# Editing a minibinder against a Deinococcus DUF4279 protein

The target is a DUF4279 domain-containing protein from an unclassified Deinococcus, and the sequence here may be just one domain of it. Its binding site combines β-strands with neighboring loops. Every structure and outcome below is computed, so treat them as plausible predictions that no experiment has checked.

Target sequence: MSTLSVKFVASGEFNVKDFTSIAGVSPTRCIEKGERFSNKIPRISEKNRWEYSLPRDSSDIDLDQQVARLTSVFTPNEKAIARFKEECDITYTVLCYFGKSKDSPMPSVFLTSETLSSLSRLRFDIDVDIIEN

Starting binder, 82 residues: NDSRIEKAEKKFIELYSSPEILSAISNLPPEKRKKFEEIFGKTYVEFERILKSGGKVSLSILDKRIDRLFDRFSYELEQLLN

The binder starts with its fourth helix against the site. There, its Arg68 and Arg72 face the target's Asp127 and Asp129, while its Asp71 pairs with the target's Arg43 and Arg49. The first two helices reach the target loop around Pro42. Each mutant is built on the running best and compared with it.

## 1. K11D + R68K + D71L

Put simply, K11D + R68K + D71L is predicted to make this binder stick less tightly. Previously, the binder's Lys11 formed a salt bridge with the target's Glu46, Arg68 with Asp127 and Asp129, and Asp71 with Arg43 and Arg49. The edits reverse the first charge, shorten the second side chain and remove the third charge. Any could matter, but the mutant has no reliable pose to inspect.

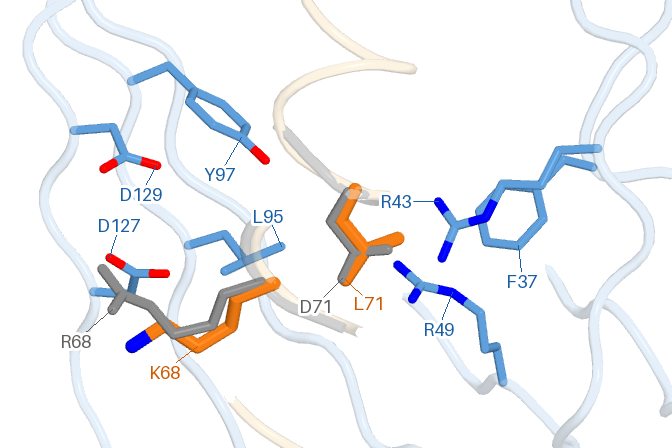
D71L and R68K laid onto the earlier pose, with old side chains gray, new ones orange and target residues, including Arg43, Arg49, Asp127 and Asp129, blue. Here and below, any dashes link polar atoms that lie close in one sampled model; the description keeps to bonds found in a majority of the models.

## 2. I21M + R68N

Taken as a whole, the I21M + R68N variant may well bind less tightly than the running best, according to the prediction. Ile21, in the binder's second helix, rested on the target's Pro42. Methionine keeps that position hydrophobic, whereas asparagine at 68 cannot form salt bridges with the target's aspartates. With the mutant's placement uncertain, neither edit can be singled out.

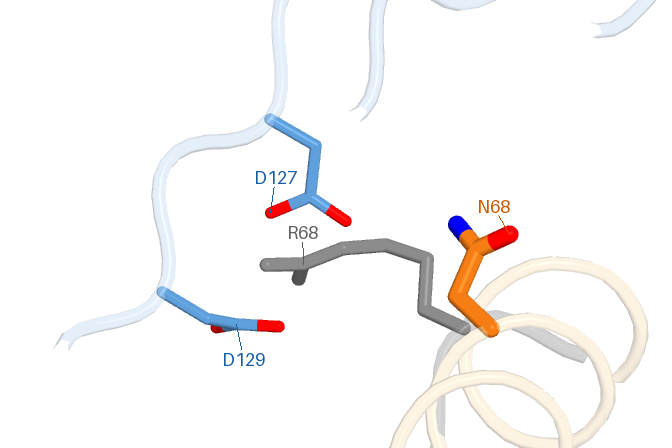
R68N overlaid on the earlier pose, beside the target's Asp127 and Asp129.

## 3. F70Y + E76A + N82H

F70Y + E76A + N82H leaves a weaker predicted binder, with no dependable binding geometry. The binder's Phe70 hydrogen-bonded to the target's Arg43 through its backbone, Glu76 lay against Ile131, and the terminal Asn82 grazed Lys40. Tyrosine retains the same backbone, so lost packing from the small alanine is one possible explanation.

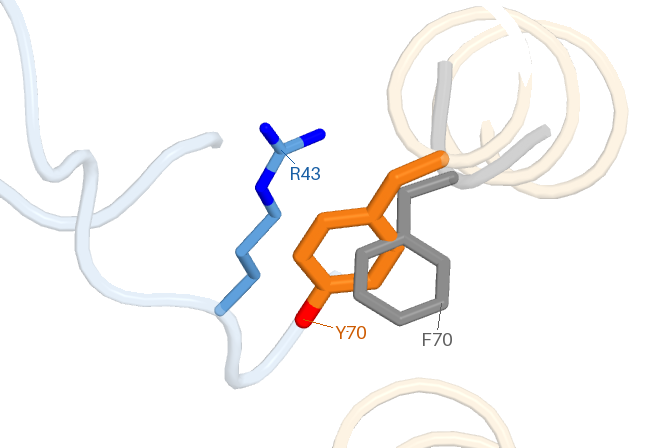
F70Y near the target's Arg43.

## 4. K64A + R68N

With K64A + R68N, binding is expected to decrease relative to the running best. The binder's Lys64 paired with the target's Asp125, one helical turn from Arg68 and its aspartate partners. The mutant cannot be placed with confidence, perhaps because it withdraws both positive charges from an acidic stretch of the target.

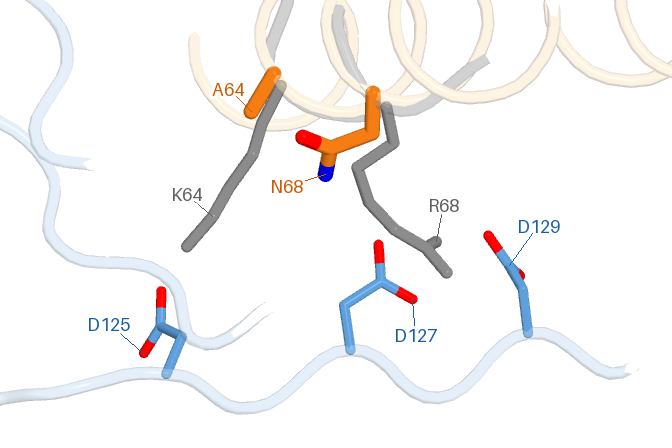
R68N and K64A laid onto the earlier pose, by the target's Asp125, Asp127 and Asp129.

## 5. D71W + R72I

For D71W + R72I, predicted binding is lower. In the middle of the fourth helix, the binder's Asp71 paired with the target's Arg43 and Arg49, while Arg72 lay against Tyr97 and Asp129. Hydrophobic replacements could leave those charged target residues without partners, and tryptophan needs much more room. No trustworthy pose emerges to test either idea.

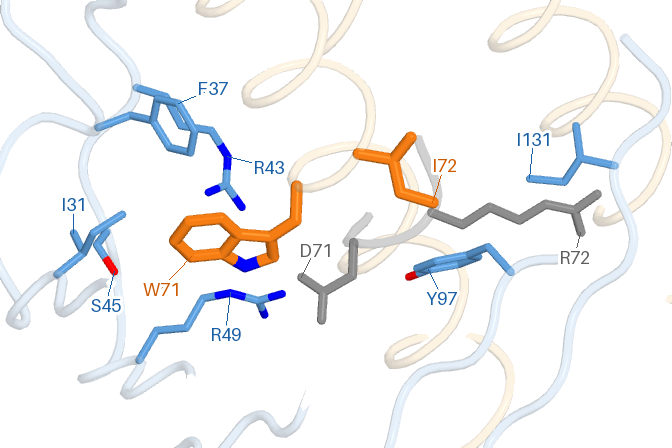
D71W and R72I among target residues including Phe37, Arg43, Arg49 and Tyr97.

## 6. E78V + L81G

In short, E78V + L81G is predicted to loosen the binder's grip, and its position becomes uncertain. The binder's Glu78 hydrogen-bonded to the target's Ser38 and leaned on Ile41, while Leu81 brushed Lys40 and Ile41. Valine cannot make that side-chain hydrogen bond, and both new residues are poorer helix formers, so the helix end may fray.

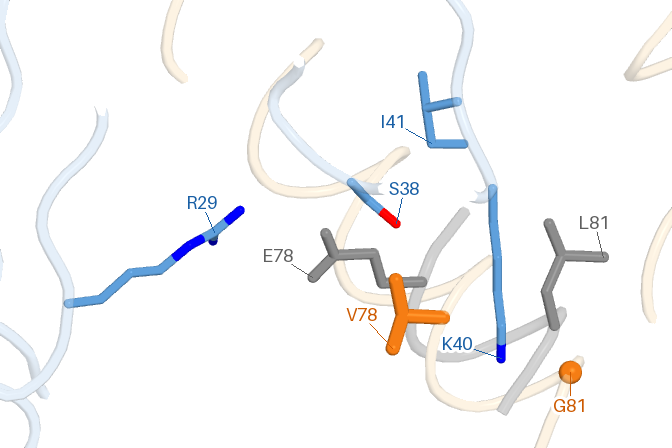
E78V and L81G beside the target's Arg29, Ser38, Lys40 and Ile41.

## 7. E20M + S74T

Taken together, E20M + S74T may well give tighter binding than the running best in this prediction. The binder's Glu20 formed a salt bridge with the target's Arg36. Met20 instead lies along Arg36, Asn39, Lys40, Ile41 and Pro42, suggesting that a flexible, nonpolar chain suits this loop despite its charges. At binder position 74, threonine keeps serine's hydrogen bond to the target's Arg43 and, with its extra methyl group, also meets Phe37.

Elsewhere, the binder's Lys42 gains a hydrogen bond to the target's Glu132 backbone, while Lys64 loses its salt bridge. Either edit could drive the gain, and both carry forward.

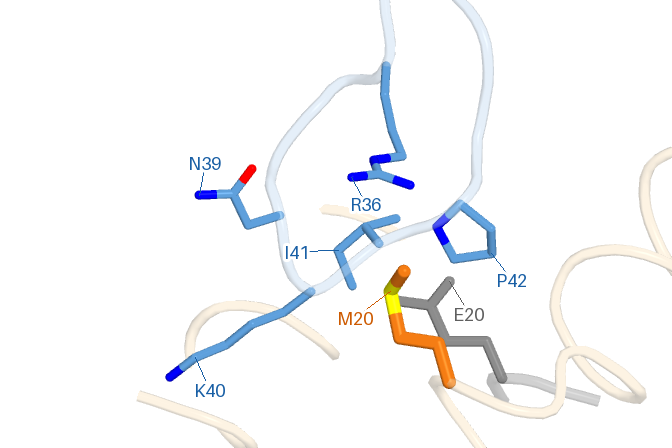
E20M with the target's Arg36, Asn39, Lys40, Ile41 and Pro42.

## 8. K42I + R72F

K42I + R72F leaves a much weaker predicted binder. Isoleucine cannot reproduce the side-chain hydrogen bond from the binder's Lys42, in the third helix, to the target's Glu132. The binder's Arg72 lay across Tyr97, Asp129 and Ile131, forming a salt bridge with the aspartate. Phenylalanine offers bulk without that charge, which may be why the mutant finds no convincing pose.

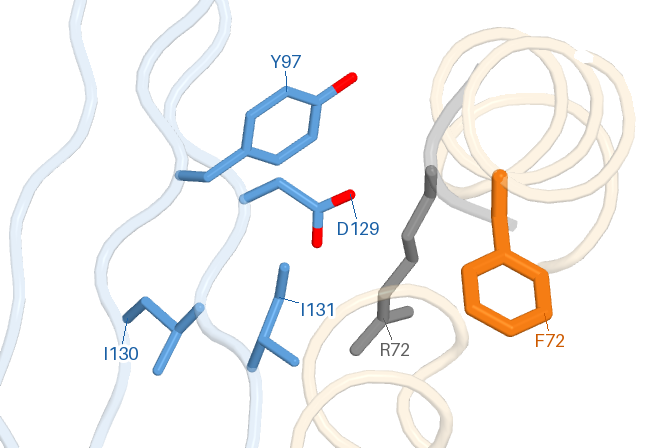
R72F overlaid on the earlier pose, near the target's Tyr97, Asp129, Ile130 and Ile131.

## 9. I21M + E76Q

Once I21M + E76Q is in place, binding is expected to increase greatly. Yet the binder's Met21 only skims the target's Lys40 and Pro42, where isoleucine sat against the proline, and Gln76 rests on Ile131 just as glutamate did. The binder's Tyr16 gains contact with Pro42, while Ser18 loses it and Lys11 loses its salt bridge.

These contacts do not explain such a large gain. Removing a negative charge near the target's acidic strand may help. Both edits are kept, including I21M, which was also part of mutant 2.

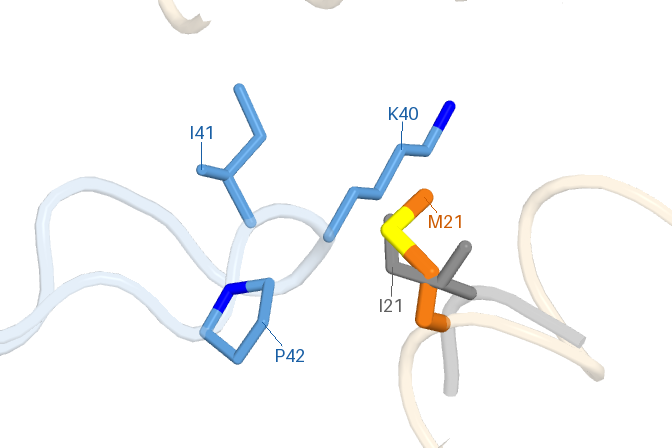
I21M beside the target's Lys40, Ile41 and Pro42.

## 10. K35M + R72Q + Q76I

For K35M + R72Q + Q76I, predicted binding is far lower, and the pose is unresolved. The binder's Lys35 only grazed the target's Asn133, and Gln76 rested on Ile131. Arg72 was more deeply involved, pairing with Asp129 and hydrogen-bonding to the Ile130 backbone. Glutamine is polar but shorter and neutral, making it a plausible, though unisolated, cause.

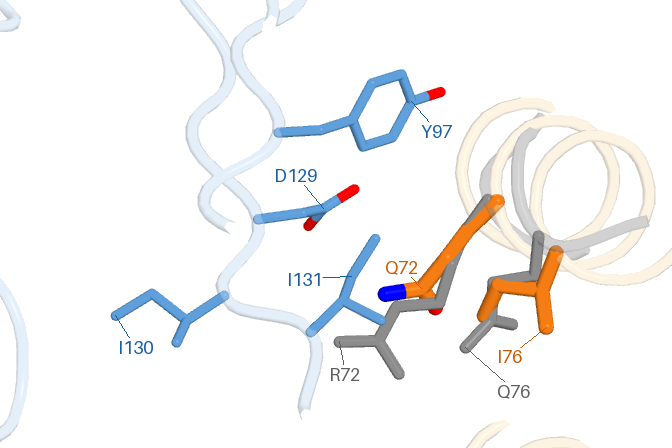
R72Q and Q76I facing the target's Tyr97, Asp129, Ile130 and Ile131.

## 11. R68Q + R72P + Y75N

Put simply, R68Q + R72P + Y75N is predicted to make the binder stick far less tightly. The binder's arginines paired with the target's Asp127 and Asp129, and Tyr75 covered Ser5, Tyr97 and Ile131. The edits remove both charges and the aromatic ring, and put a helix-breaking proline mid-helix. Any of these could account for the lack of a credible pose.

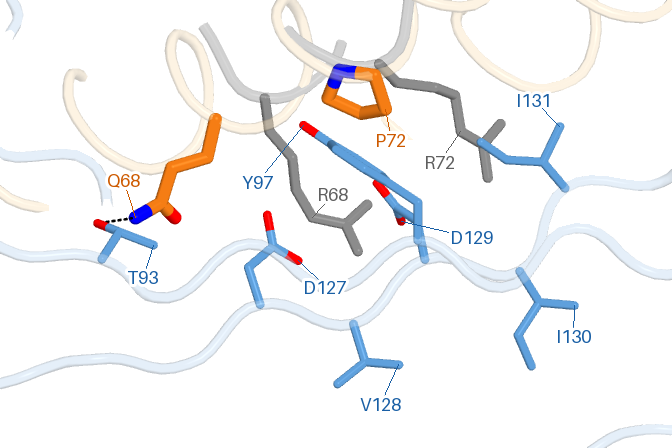
R72P and R68Q along target residues including Tyr97, Asp127, Asp129 and Ile131.

## 12. R72H + E78A

As a pair, R72H + E78A may well bind far less tightly than the running best, judging by a prediction that cannot settle on a pose. Histidine is short and mostly neutral, an unlikely substitute for the binder's Arg72 against the target's Asp129. Alanine also strips away the side chain of the binder's Glu78, which by now pairs with the target's Arg29 and touches Ile41.

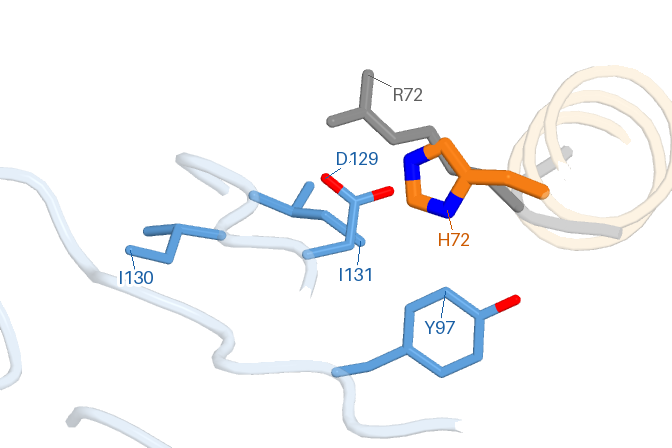
R72H near the target's Tyr97, Asp129, Ile130 and Ile131.

## 13. F70L + L81I

F70L + L81I leaves the binder weaker in the prediction. Its Leu70 keeps the backbone hydrogen bond to the target's Arg43 but loses the packing phenylalanine provided. Ile81 touches the target's Lys40 as leucine did. Although the binder's Lys11 regains its salt bridge, Tyr16 leaves the target's Pro42, Leu77 leaves Ile41, and Arg72 loses its bond to Ile130. Even conservative swaps seem able to disturb the wider fit.

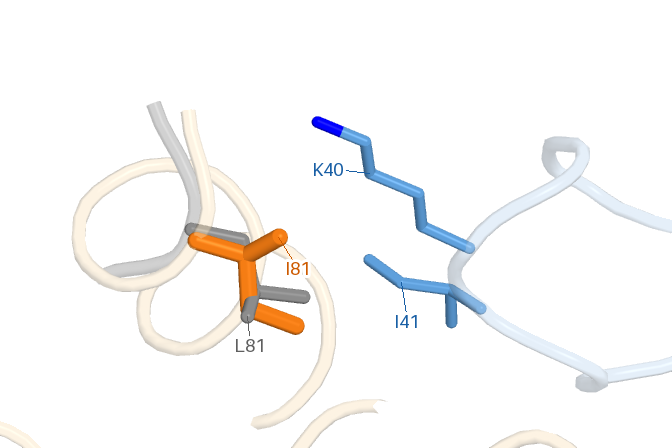
L81I beside the target's Lys40 and Ile41.

## 14. S58P + D67E + R68N

With S58P + D67E + R68N, binding is expected to increase relative to the running best. The binder's Asp67 was hardly touching the target's Arg43. One carbon longer, Glu67 forms salt bridges with Lys47 and Arg49 and hydrogen-bonds to Ser11. Asn68 stays against the target's Asp127 without arginine's salt bridge. Pro58, like the serine before it, makes no lasting target contact, though it may stiffen its loop.

The binder's Asp63 also pairs with the target's Lys47, and Lys64 bonds to Thr91. Glutamate's reach is an attractive explanation, but it is not tested alone. All three edits carry forward, so R68N, present in mutants 2 and 4, is at least tolerated in this setting.

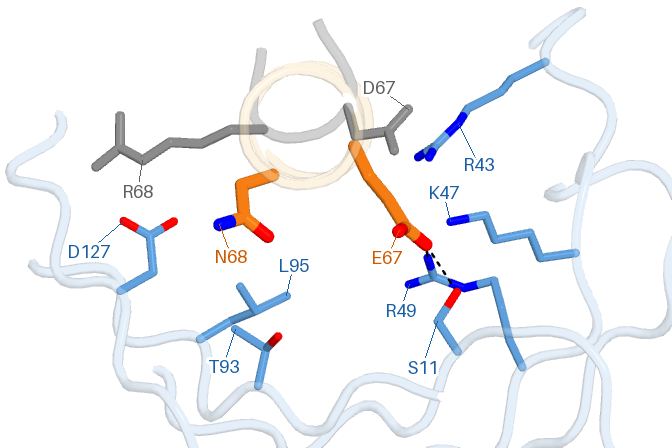
R68N and D67E with target residues including Ser11, Lys47, Arg49 and Asp127.

## 15. K64Y + F70L + Q79A

For K64Y + F70L + Q79A, predicted binding is much lower, with no clear placement on the target. The binder's Lys64 both touched and hydrogen-bonded to the target's Thr91 and Thr93, where a rigid tyrosine ring may fit poorly. Phe70 bonded to Arg43 through its backbone, and Gln79 only brushed Arg56. F70L also appears in mutant 13, so tyrosine cannot take all the blame.

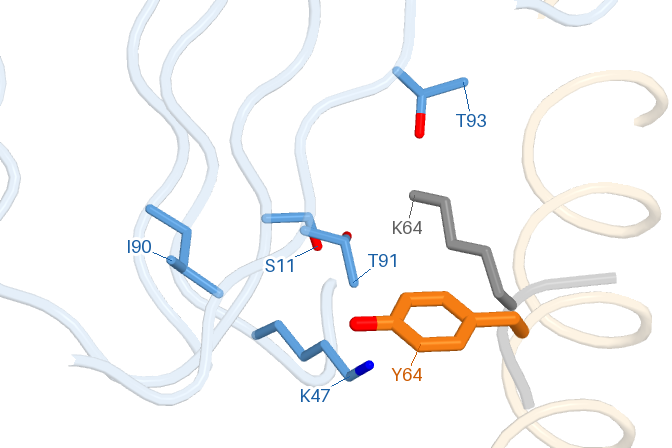
K64Y laid onto the earlier pose, near target residues including Lys47, Thr91 and Thr93.

## 16. L15F + S60K

In plain terms, L15F + S60K is predicted to weaken the binder's hold. In its first helix, Leu15 rested on the target's Pro42, and the larger Phe15 reaches Arg43 as well. Lys60 just grazes the target's Asp89, where serine had no steady contact. The binder's Lys11 and Ser18 gain contacts, but Tyr16 leaves Pro42. More contact evidently need not mean a better predicted fit.

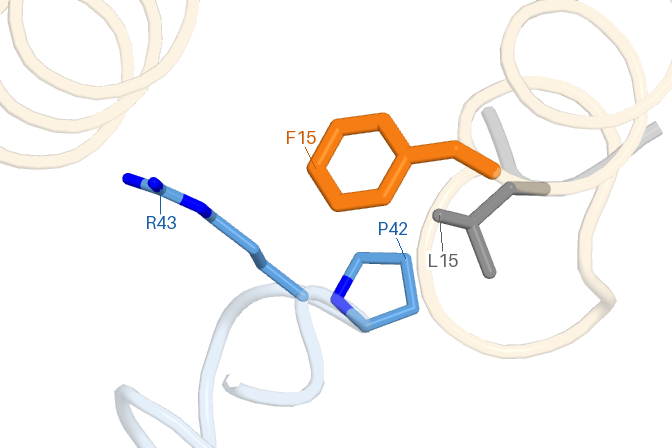
L15F beside the target's Pro42 and Arg43.

## 17. L15F + K52A

Taken as a whole, the L15F + K52A variant may well bind less tightly than the running best in the model. Phe15 now extends from the target's Pro42 to Ile41, while binder position 52 has no steady target contact before or after. Lys11 regains its salt bridge, but the binder's Tyr16 again leaves Pro42, and Met20 loses Arg36. The shared phenylalanine may be displacing its neighbors, though neither mutant isolates it.

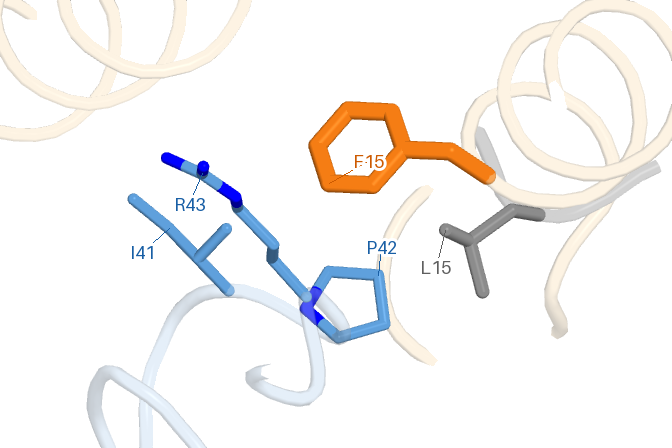
L15F with the target's Ile41, Pro42 and Arg43.

## What this target wants

The best design overall is mutant 14, carrying E20M + I21M + S58P + D67E + R68N + S74T + E76Q. Its modelled interface is confident, and it is predicted to bind far better than the start.

Final binder: NDSRIEKAEKKFIELYSSPMMLSAISNLPPEKRKKFEEIFGKTYVEFERILKSGGKVPLSILDKRIENLFDRFTYQLEQLLN

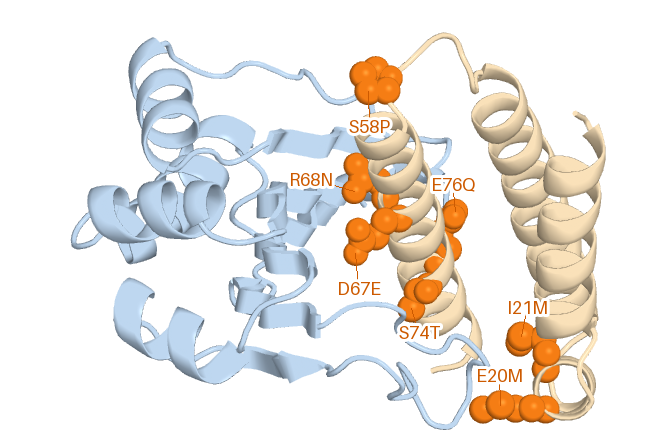
The final complex, with the target pale blue, the binder pale orange and side chains that differ from the start shown as orange spheres.

The predictions favor a fourth helix that matches the target's charges. Acidic binder residues at 63, 67 and 71 meet the target's Arg43, Lys47 and Arg49, with the longer glutamate favored at 67. The binder's Arg72 pairs with Asp129, and its Lys64 bonds to Thr91 and Thr93. Neutral, polar side chains serve at binder positions 68 and 76, against Asp127 and Ile131.

They also favor close packing around those charges. The binder's Tyr75 covers the target's Tyr97 and Ile131, and its Thr74 meets Phe37 while bonding to Arg43. The binder's Leu15, Tyr16, Met20 and Met21 gather around the target's Pro42, with Leu77, Glu78 and Leu81 against Lys40 and Ile41.

Above all, the predictions argue against replacing the binder's Arg72, since every mutant that does so loses ground. They also disfavor hydrophobic residues at 71, leucine at 70, phenylalanine at 15, and giving up Lys64 or Glu78. Every mutant combines edits, so these preferences remain inferences.